# Side-chain swaps in a nanobody against a Sphingomonas L,D-TPase domain protein

The target was the L,D-TPase catalytic domain-containing protein from Sphingomonas.

Target sequence: MAFGDFAWDETGVPAGPIWMRVDLSRQILSVFRGEDEIGTSVILYGQDATPTPTGNFPIRGLETNHRSRNYDAMMPYTLWLTADGVAIHGSNVQQGLATHGCIGVPLAFAQKLFAVAKRGDVVSVVP

Starting nanobody, numbered sequentially rather than by an antibody scheme: QVQLQESGGGLVQPGGSLRLSCAASGFTGDWFLLSWVRQAPGEGREWVSTIFPDVGVIYYADSVEGRFTIARDNVKNTLYLLMDSLKSDDTAVYYCARIVLYPGVRPQTYWGQGTQVTVSS

Structure prediction before any mutation:
Amino acid sequence: MAFGDFAWDETGVPAGPIWMRVDLSRQILSVFRGEDEIGTSVILYGQDATPTPTGNFPIRGLETNHRSRNYDAMMPYTLWLTADGVAIHGSNVQQGLATHGCIGVPLAFAQKLFAVAKRGDVVSVVP
Amino acid sequence: QVQLQESGGGLVQPGGSLRLSCAASGFTGDWFLLSWVRQAPGEGREWVSTIFPDVGVIYYADSVEGRFTIARDNVKNTLYLLMDSLKSDDTAVYYCARIVLYPGVRPQTYWGQGTQVTVSS
Repeated sequence: MAFGDFAWDETGVPAGPIWMRVDLSRQILSVFRGEDEIGTSVILYGQDATPTPTGNFPIRGLETNHRSRNYDAMMPYTLWLTADGVAIHGSNVQQGLATHGCIGVPLAFAQKLFAVAKRGDVVSVVP
Repeated sequence: QVQLQESGGGLVQPGGSLRLSCAASGFTGDWFLLSWVRQAPGEGREWVSTIFPDVGVIYYADSVEGRFTIARDNVKNTLYLLMDSLKSDDTAVYYCARIVLYPGVRPQTYWGQGTQVTVSS
């Protein structure tokens, strides 16, 4: 799966909890309903002085469009993971780029994820 | 060899209570979530409840919320489903599932063999 690529398919997937797995070593975010994967995307994440944290993070809140004061950038379809500002959001997922700790996904994928995720849904970030 | 073993099913009258258990053995690592799923005769599997044990986040299906409680004993490595106010349409085989989230590999789902719950007068 190349940078900027994603897949989304909910066809035939039964009811269940929405949760997400972020695999930092593979640079992939997966969206699950129950045990079934309904979406997959390549990501950007933080690697240097501002690494993306690992652990299980219940979504703290959702914002359709957030302006980051620290980086003077827009963060469309933001899902907040930590109190200190780590989130999943839409971005231009390109080769060789990294974030300052946030998890960036293609804009179209962020929109689909935002439509199904709710506050409290768990994002599992694994190294 | 990893294994999940359910127990605690049985016959109960409407309004009654049961506690299901799911004992886990052979699993390693701290990255997992746990679910209960049920299947009535002639029907597909229906999700019941899920817990993320390390953060304590719990989900219930609408059909059981307020009546069922999911819980885990970390020392015994045992998942519980406490079922109160049972109804006839709760009759099913109840399965536990463990979804293991190892780094670098796809999530792996492990299932028990199930325990029968029958609610009838």

All structures and binding effects described here were computed, and none was measured.

## CDR2 and its neighbours

The first variant combined p.Val55Trp and p.Ile99Tyr. In the starting parent, Val55 lay against target Asn56 and Pro58, and Ile99 in CDR3 against target Trp19 and Glu35. The variant came out far behind in the prediction, with no reliable binding pose. One or both aromatic rings may have been too bulky for these occupied sites.

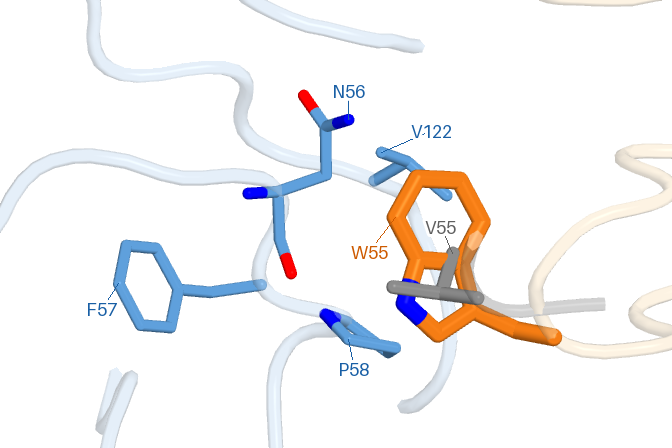
The p.Val55Trp swap, with the old side chain gray, the new one orange, and target Asn56, Phe57, Pro58 and Val122 blue. These views use one predicted model apiece and draw its polar contacts as dashes; some don't hold up in repeat predictions, and the text doesn't count them.

Next, p.Leu33Val was paired with p.Val57Tyr. Leu33 in CDR1 had rested on target Trp19, and Val57 on target Pro58 and Val122. The pair scored below the parent. Both replacements kept those partners, but binder Asp54 lost its packing against target Asn56, while the framework gained contacts with target Glu35 and Asp36. That suggested a less favorable seating of the nanobody.

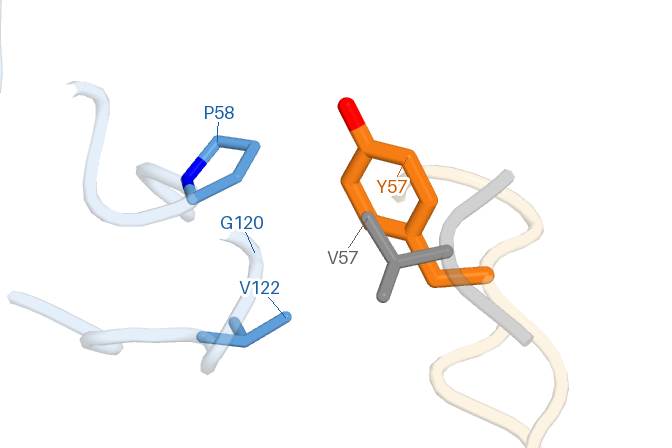
The p.Val57Tyr swap beside target Pro58, Gly120 and Val122.

The swap p.Asp54Arg replaced a residue that both touched and hydrogen-bonded to target Asn56. This variant was predicted to bind far more weakly and could not be placed with confidence. A long, positive arginine probably could not stand in for a short hydrogen-bond acceptor.

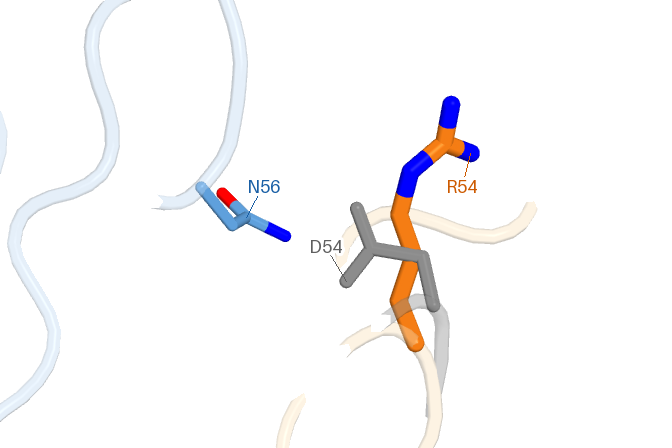
The p.Asp54Arg swap with target Asn56.

## CDR3, from target Glu35 to Arg21

With p.Thr109Tyr, the change fell on a threonine that only grazed target Glu35. The variant came out behind in the prediction. The tyrosine lay against Glu35 and hydrogen-bonded to its backbone, so the contacts, which looked richer, did not explain the loss.

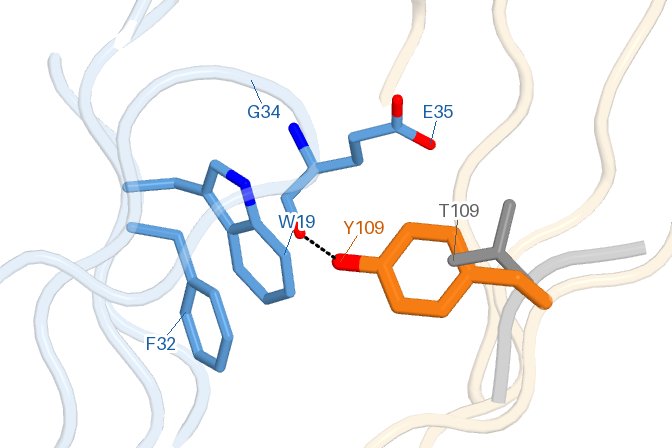
The p.Thr109Tyr swap among target Trp19, Phe32, Gly34 and Glu35.

Binder Arg106, changed by p.Arg106Asn, had made only glancing contact with target Glu37. The variant scored about level with the parent and was not kept. Asparagine formed a hydrogen bond to target Arg26, perhaps worth little more than the bonds to water that it replaced.

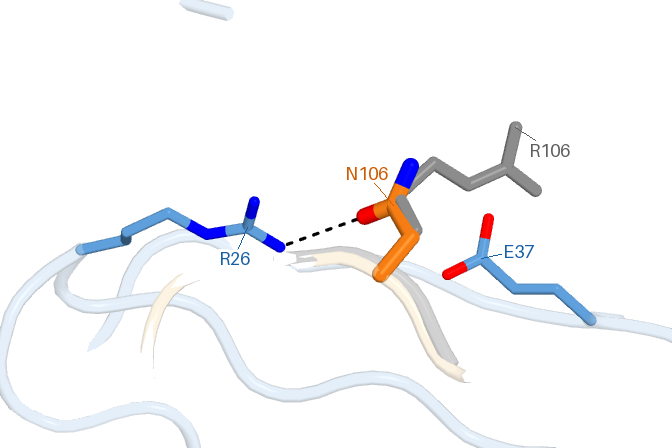
The p.Arg106Asn swap with target Arg26 and Glu37.

The swap p.Pro107Ser removed a proline nestled against target Arg21 and Phe32. Predicted binding was weaker than the parent's. Serine hardly reached either residue, so the proline ring had probably supplied useful nonpolar surface, and it may also have stiffened the loop.

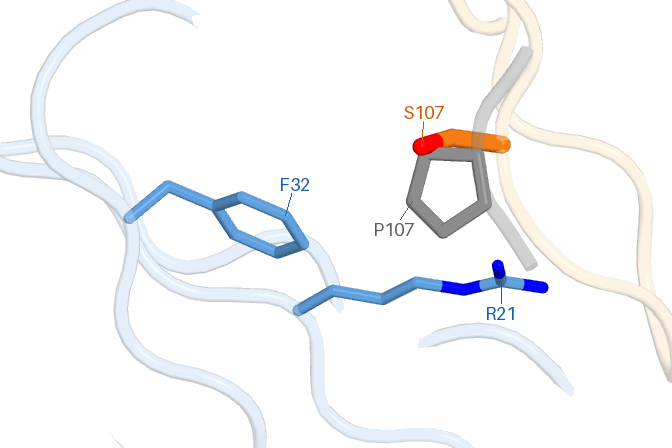
The p.Pro107Ser swap beside target Arg21 and Phe32.

Then came p.Val105Arg, at a position that hydrogen-bonded through its backbone to target Arg21. It scored above the starting design and became the parent. Arginine kept the same backbone bond and added no steady contact, which left the gain unexplained.

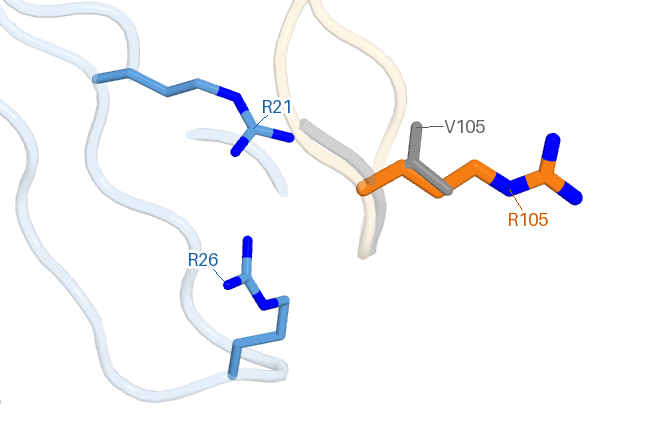
The p.Val105Arg swap with target Arg21 and Arg26.

## Around target Pro17, Trp19 and Arg21

The next variant carried p.Leu33Tyr and p.Tyr59Trp. In the parent, Leu33 sat on target Trp19, while Tyr59 lay against target Pro17 and hydrogen-bonded to target Asp121. The variant fell far behind in the prediction, and no dependable pose emerged. Added bulk at either site, or loss of the Tyr59 hydroxyl, could have been responsible.

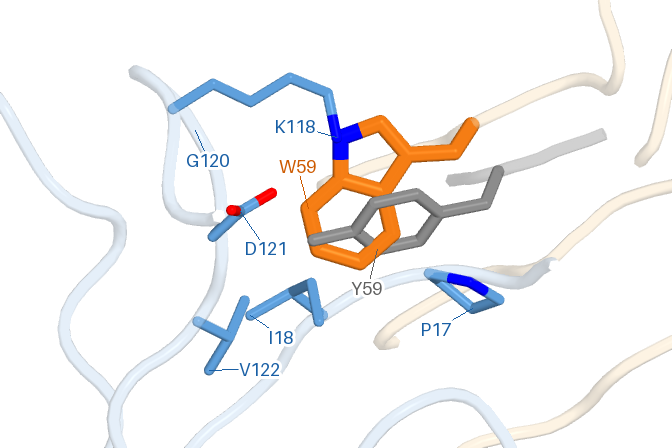
The p.Tyr59Trp swap with target residues including Pro17, Asp121 and Val122.

The swap p.Arg106His returned to an arginine that now skimmed target Arg21, Arg26 and Glu37. Predicted binding was essentially unchanged, and the parent stayed. Histidine only brushed Arg26 and Glu37, consistent with a tolerant position at the rim of the interface.

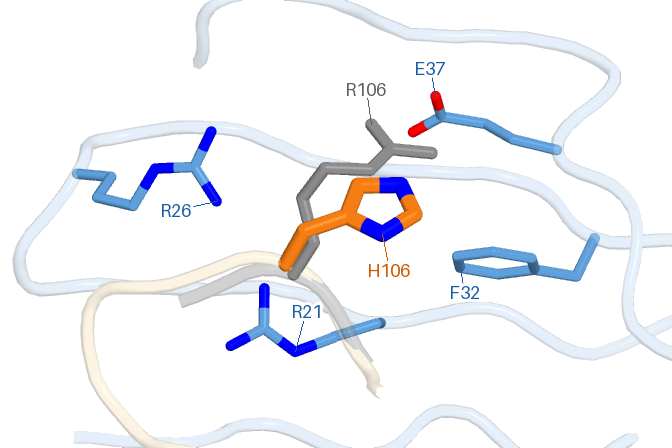
The p.Arg106His swap near target Arg21, Arg26, Phe32 and Glu37.

On its own, p.Tyr59Asp replaced the tyrosine that engaged target Pro17 and Asp121. It scored far below the parent, without a trustworthy pose. Aspartate offered no ring to cover the proline and would have put negative charge near Asp121, both plausible costs.

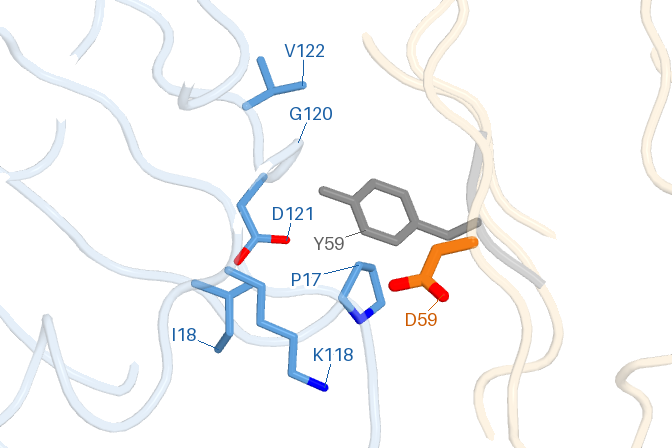
The p.Tyr59Asp swap with target residues including Pro17, Lys118 and Asp121.

Another variant joined p.Leu33Phe, at the contact with target Trp19, to p.Pro107Asp, at the contact with target Arg21 and Phe32. It was predicted to bind much more weakly. Phe33 still met Trp19, but Asp107 had no lasting partner. Binder Ile99 also lost target Trp19, Pro103 lost target Val126, and Gly104 lost its backbone bond to target Asp23. Together with the serine result, this pointed to a disturbed CDR3, although Phe33 may have contributed.

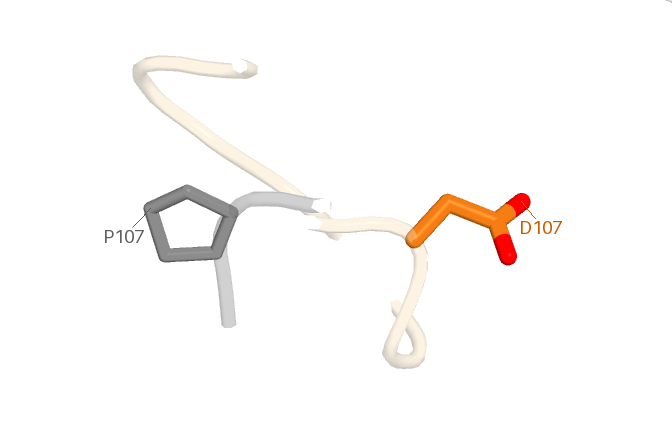
The p.Pro107Asp swap, with the old binder laid onto the new pose and no target residue close enough to draw.

The swaps p.Leu33Asp and p.Tyr59Trp again altered the leucine on target Trp19 and the tyrosine at target Pro17 and Asp121. This combination scored far below the parent and gave no convincing pose. Burying a carboxylate against tryptophan would likely be costly, but Trp59 was never tried alone, so the effects could not be separated.

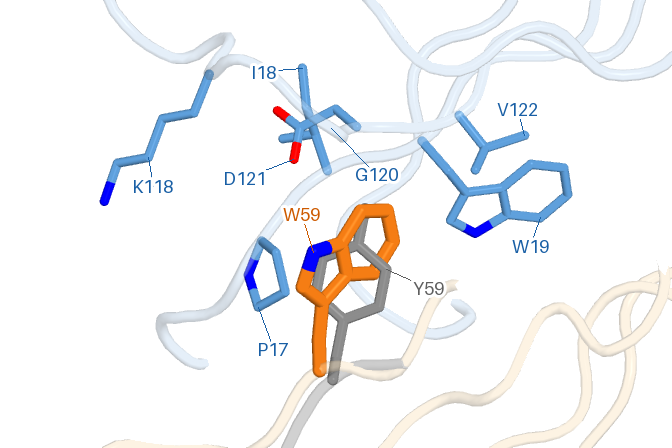
The p.Tyr59Trp swap with target residues including Pro17, Trp19 and Asp121.

In p.Tyr102Leu, the residue replaced had held target Arg21 through a backbone hydrogen bond. The variant came out behind in the prediction. Leucine preserved that bond, and neighbouring Pro103 gained contact with target Pro127, so the contacts did not account for the drop. The tyrosine may have helped shape the loop.

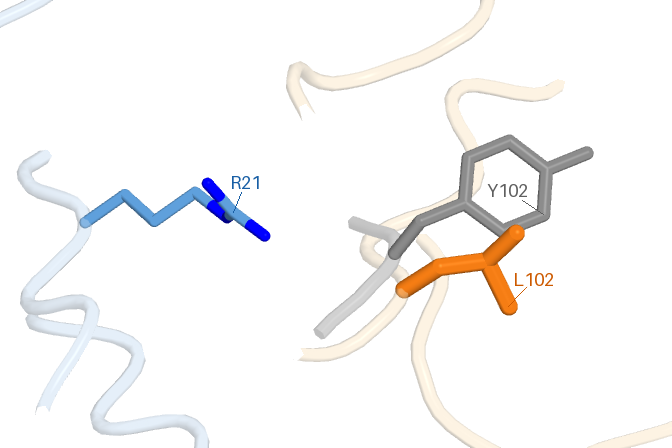
The p.Tyr102Leu swap with target Arg21.

The swap p.Phe32Leu changed the nanobody's own Phe32, a CDR1 residue with no consistent target contact. The variant was predicted to bind more tightly and became the parent. Leu32 reached target Trp19, as did binder Pro107, while binder Trp47 picked up target Ala15 and Leu101 picked up target Arg21. In exchange, binder Trp31 and Pro103 left target Val126, and Gly104 lost its backbone bond to target Asp23. The smaller side chain seemed to allow a closer fit around Trp19 that outweighed those losses.

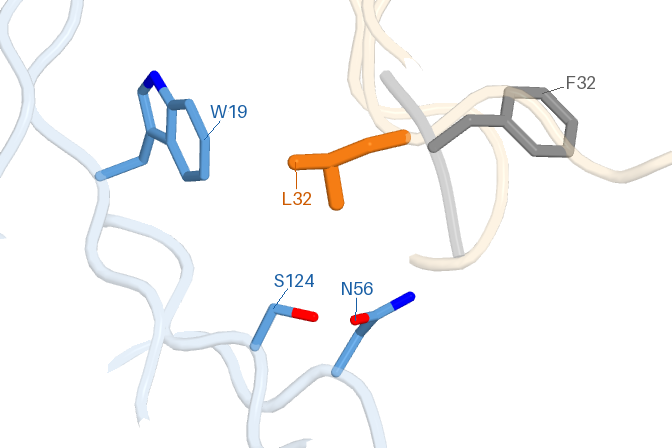
The binder's p.Phe32Leu swap with target Trp19, Asn56 and Ser124.

## CDR3 and CDR2 along the target's strands

On this parent, p.Arg105Val restored the original residue where the backbone bonded to target Arg21. The prediction hardly moved, and Arg105 was retained. Valine made the same bond, so arginine's earlier advantage apparently depended on the surrounding sequence or was not robust.

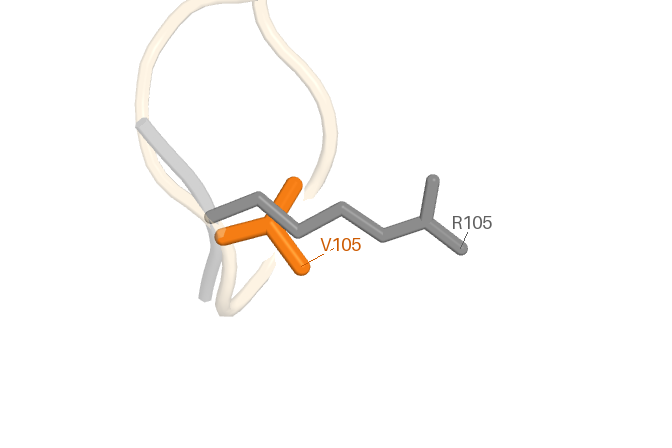
The p.Arg105Val swap, with no target residue near enough to draw.

Next, p.Arg105Asp reversed the charge at that same backbone contact with target Arg21. It scored on a par with the parent and was not carried forward. The bond persisted, suggesting that the main chain mattered more here than side-chain charge.

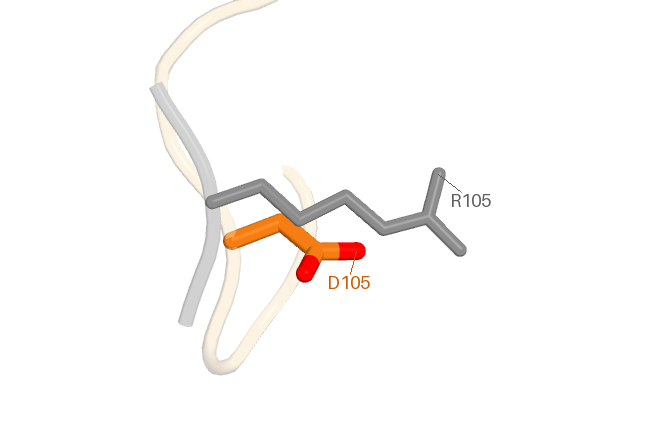
The p.Arg105Asp swap, with no target residue within drawing range.

The pair p.Val57Ile and p.Gln108Lys changed a valine lying on target Pro58 and Val122 and a glutamine with no stable target contact. Predicted binding stayed about the same, so neither swap was kept. Isoleucine covered the same residues and lysine found no partner, as might be expected of a conservative swap plus one outside the contact surface.

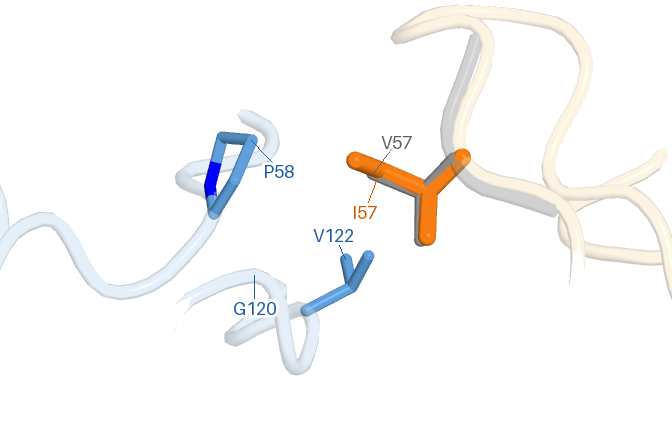
The p.Val57Ile swap beside target Pro58, Gly120 and Val122.

The swap p.Leu101Asn came together with p.Gln108Val. Leu101 had leaned on target Trp19 and Arg21, whereas Gln108 had no regular partner. The variant came out ahead in the prediction, and both swaps were kept. Asn101 gave up Trp19 but stayed against Arg21 and hydrogen-bonded to it and to target Ser124. Framework Trp111 gained packing against target Glu35, and Val108 made no steady contact. A small amide plausibly suited this polar patch better than leucine, though neither swap was tested alone.

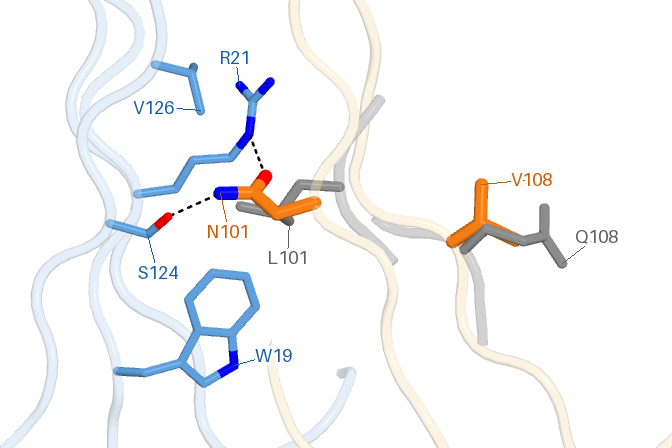
The p.Leu101Asn and p.Gln108Val swaps with target Trp19, Arg21, Ser124 and Val126.

## The interface as a whole

The best design carried p.Phe32Leu, p.Leu101Asn, p.Val105Arg and p.Gln108Val. It scored far above the starting nanobody, and its interface was predicted with confidence.

Final sequence: QVQLQESGGGLVQPGGSLRLSCAASGFTGDWLLLSWVRQAPGEGREWVSTIFPDVGVIYYADSVEGRFTIARDNVKNTLYLLMDSLKSDDTAVYYCARIVNYPGRRPVTYWGQGTQVTVSS

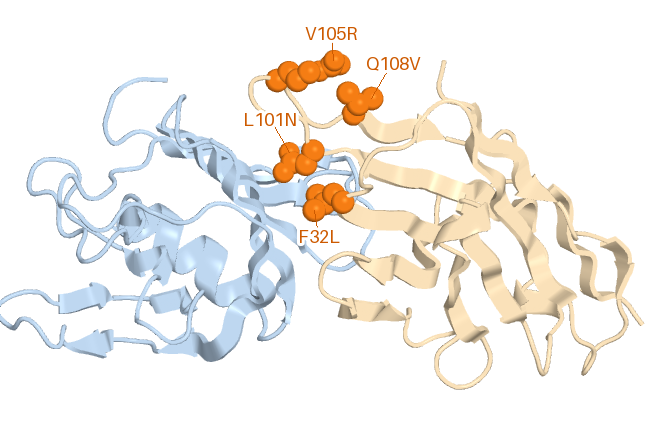
The whole final complex, with the target pale blue, the binder pale orange, and side chains that differ from the start as orange spheres.

The predictions favored a collar of medium-sized aliphatic side chains around target Trp19, supplied by binder Leu32, Leu33, Ile99 and Pro107. Beside it, they favored hydrogen bonds to target Arg21 from the CDR3 backbone at 102 and 105, along with an asparagine at 101 that also reached target Ser124 and was tested only alongside Val108. Tyrosine was preferred to leucine at 102. Binder Thr109 and Trp111 met target Glu35, and Trp47 covered target Gly16 and Pro17.

In CDR2, the favored pattern was a short acceptor at 54 for target Asn56, compact branched residues at 55 and 57 over target Pro58, and tyrosine at 59 for target Pro17 and Asp121. Binder positions 106 and 108 tolerated the swaps tried, as did 105 once Leu32 was present.

The predictions argued against arginine at 54, aspartate at 59, tyrosine at 109 and giving up the proline at 107. They also disfavored every variant that put a larger aromatic at 33, 55, 57, 59 or 99, although that evidence came only from paired swaps.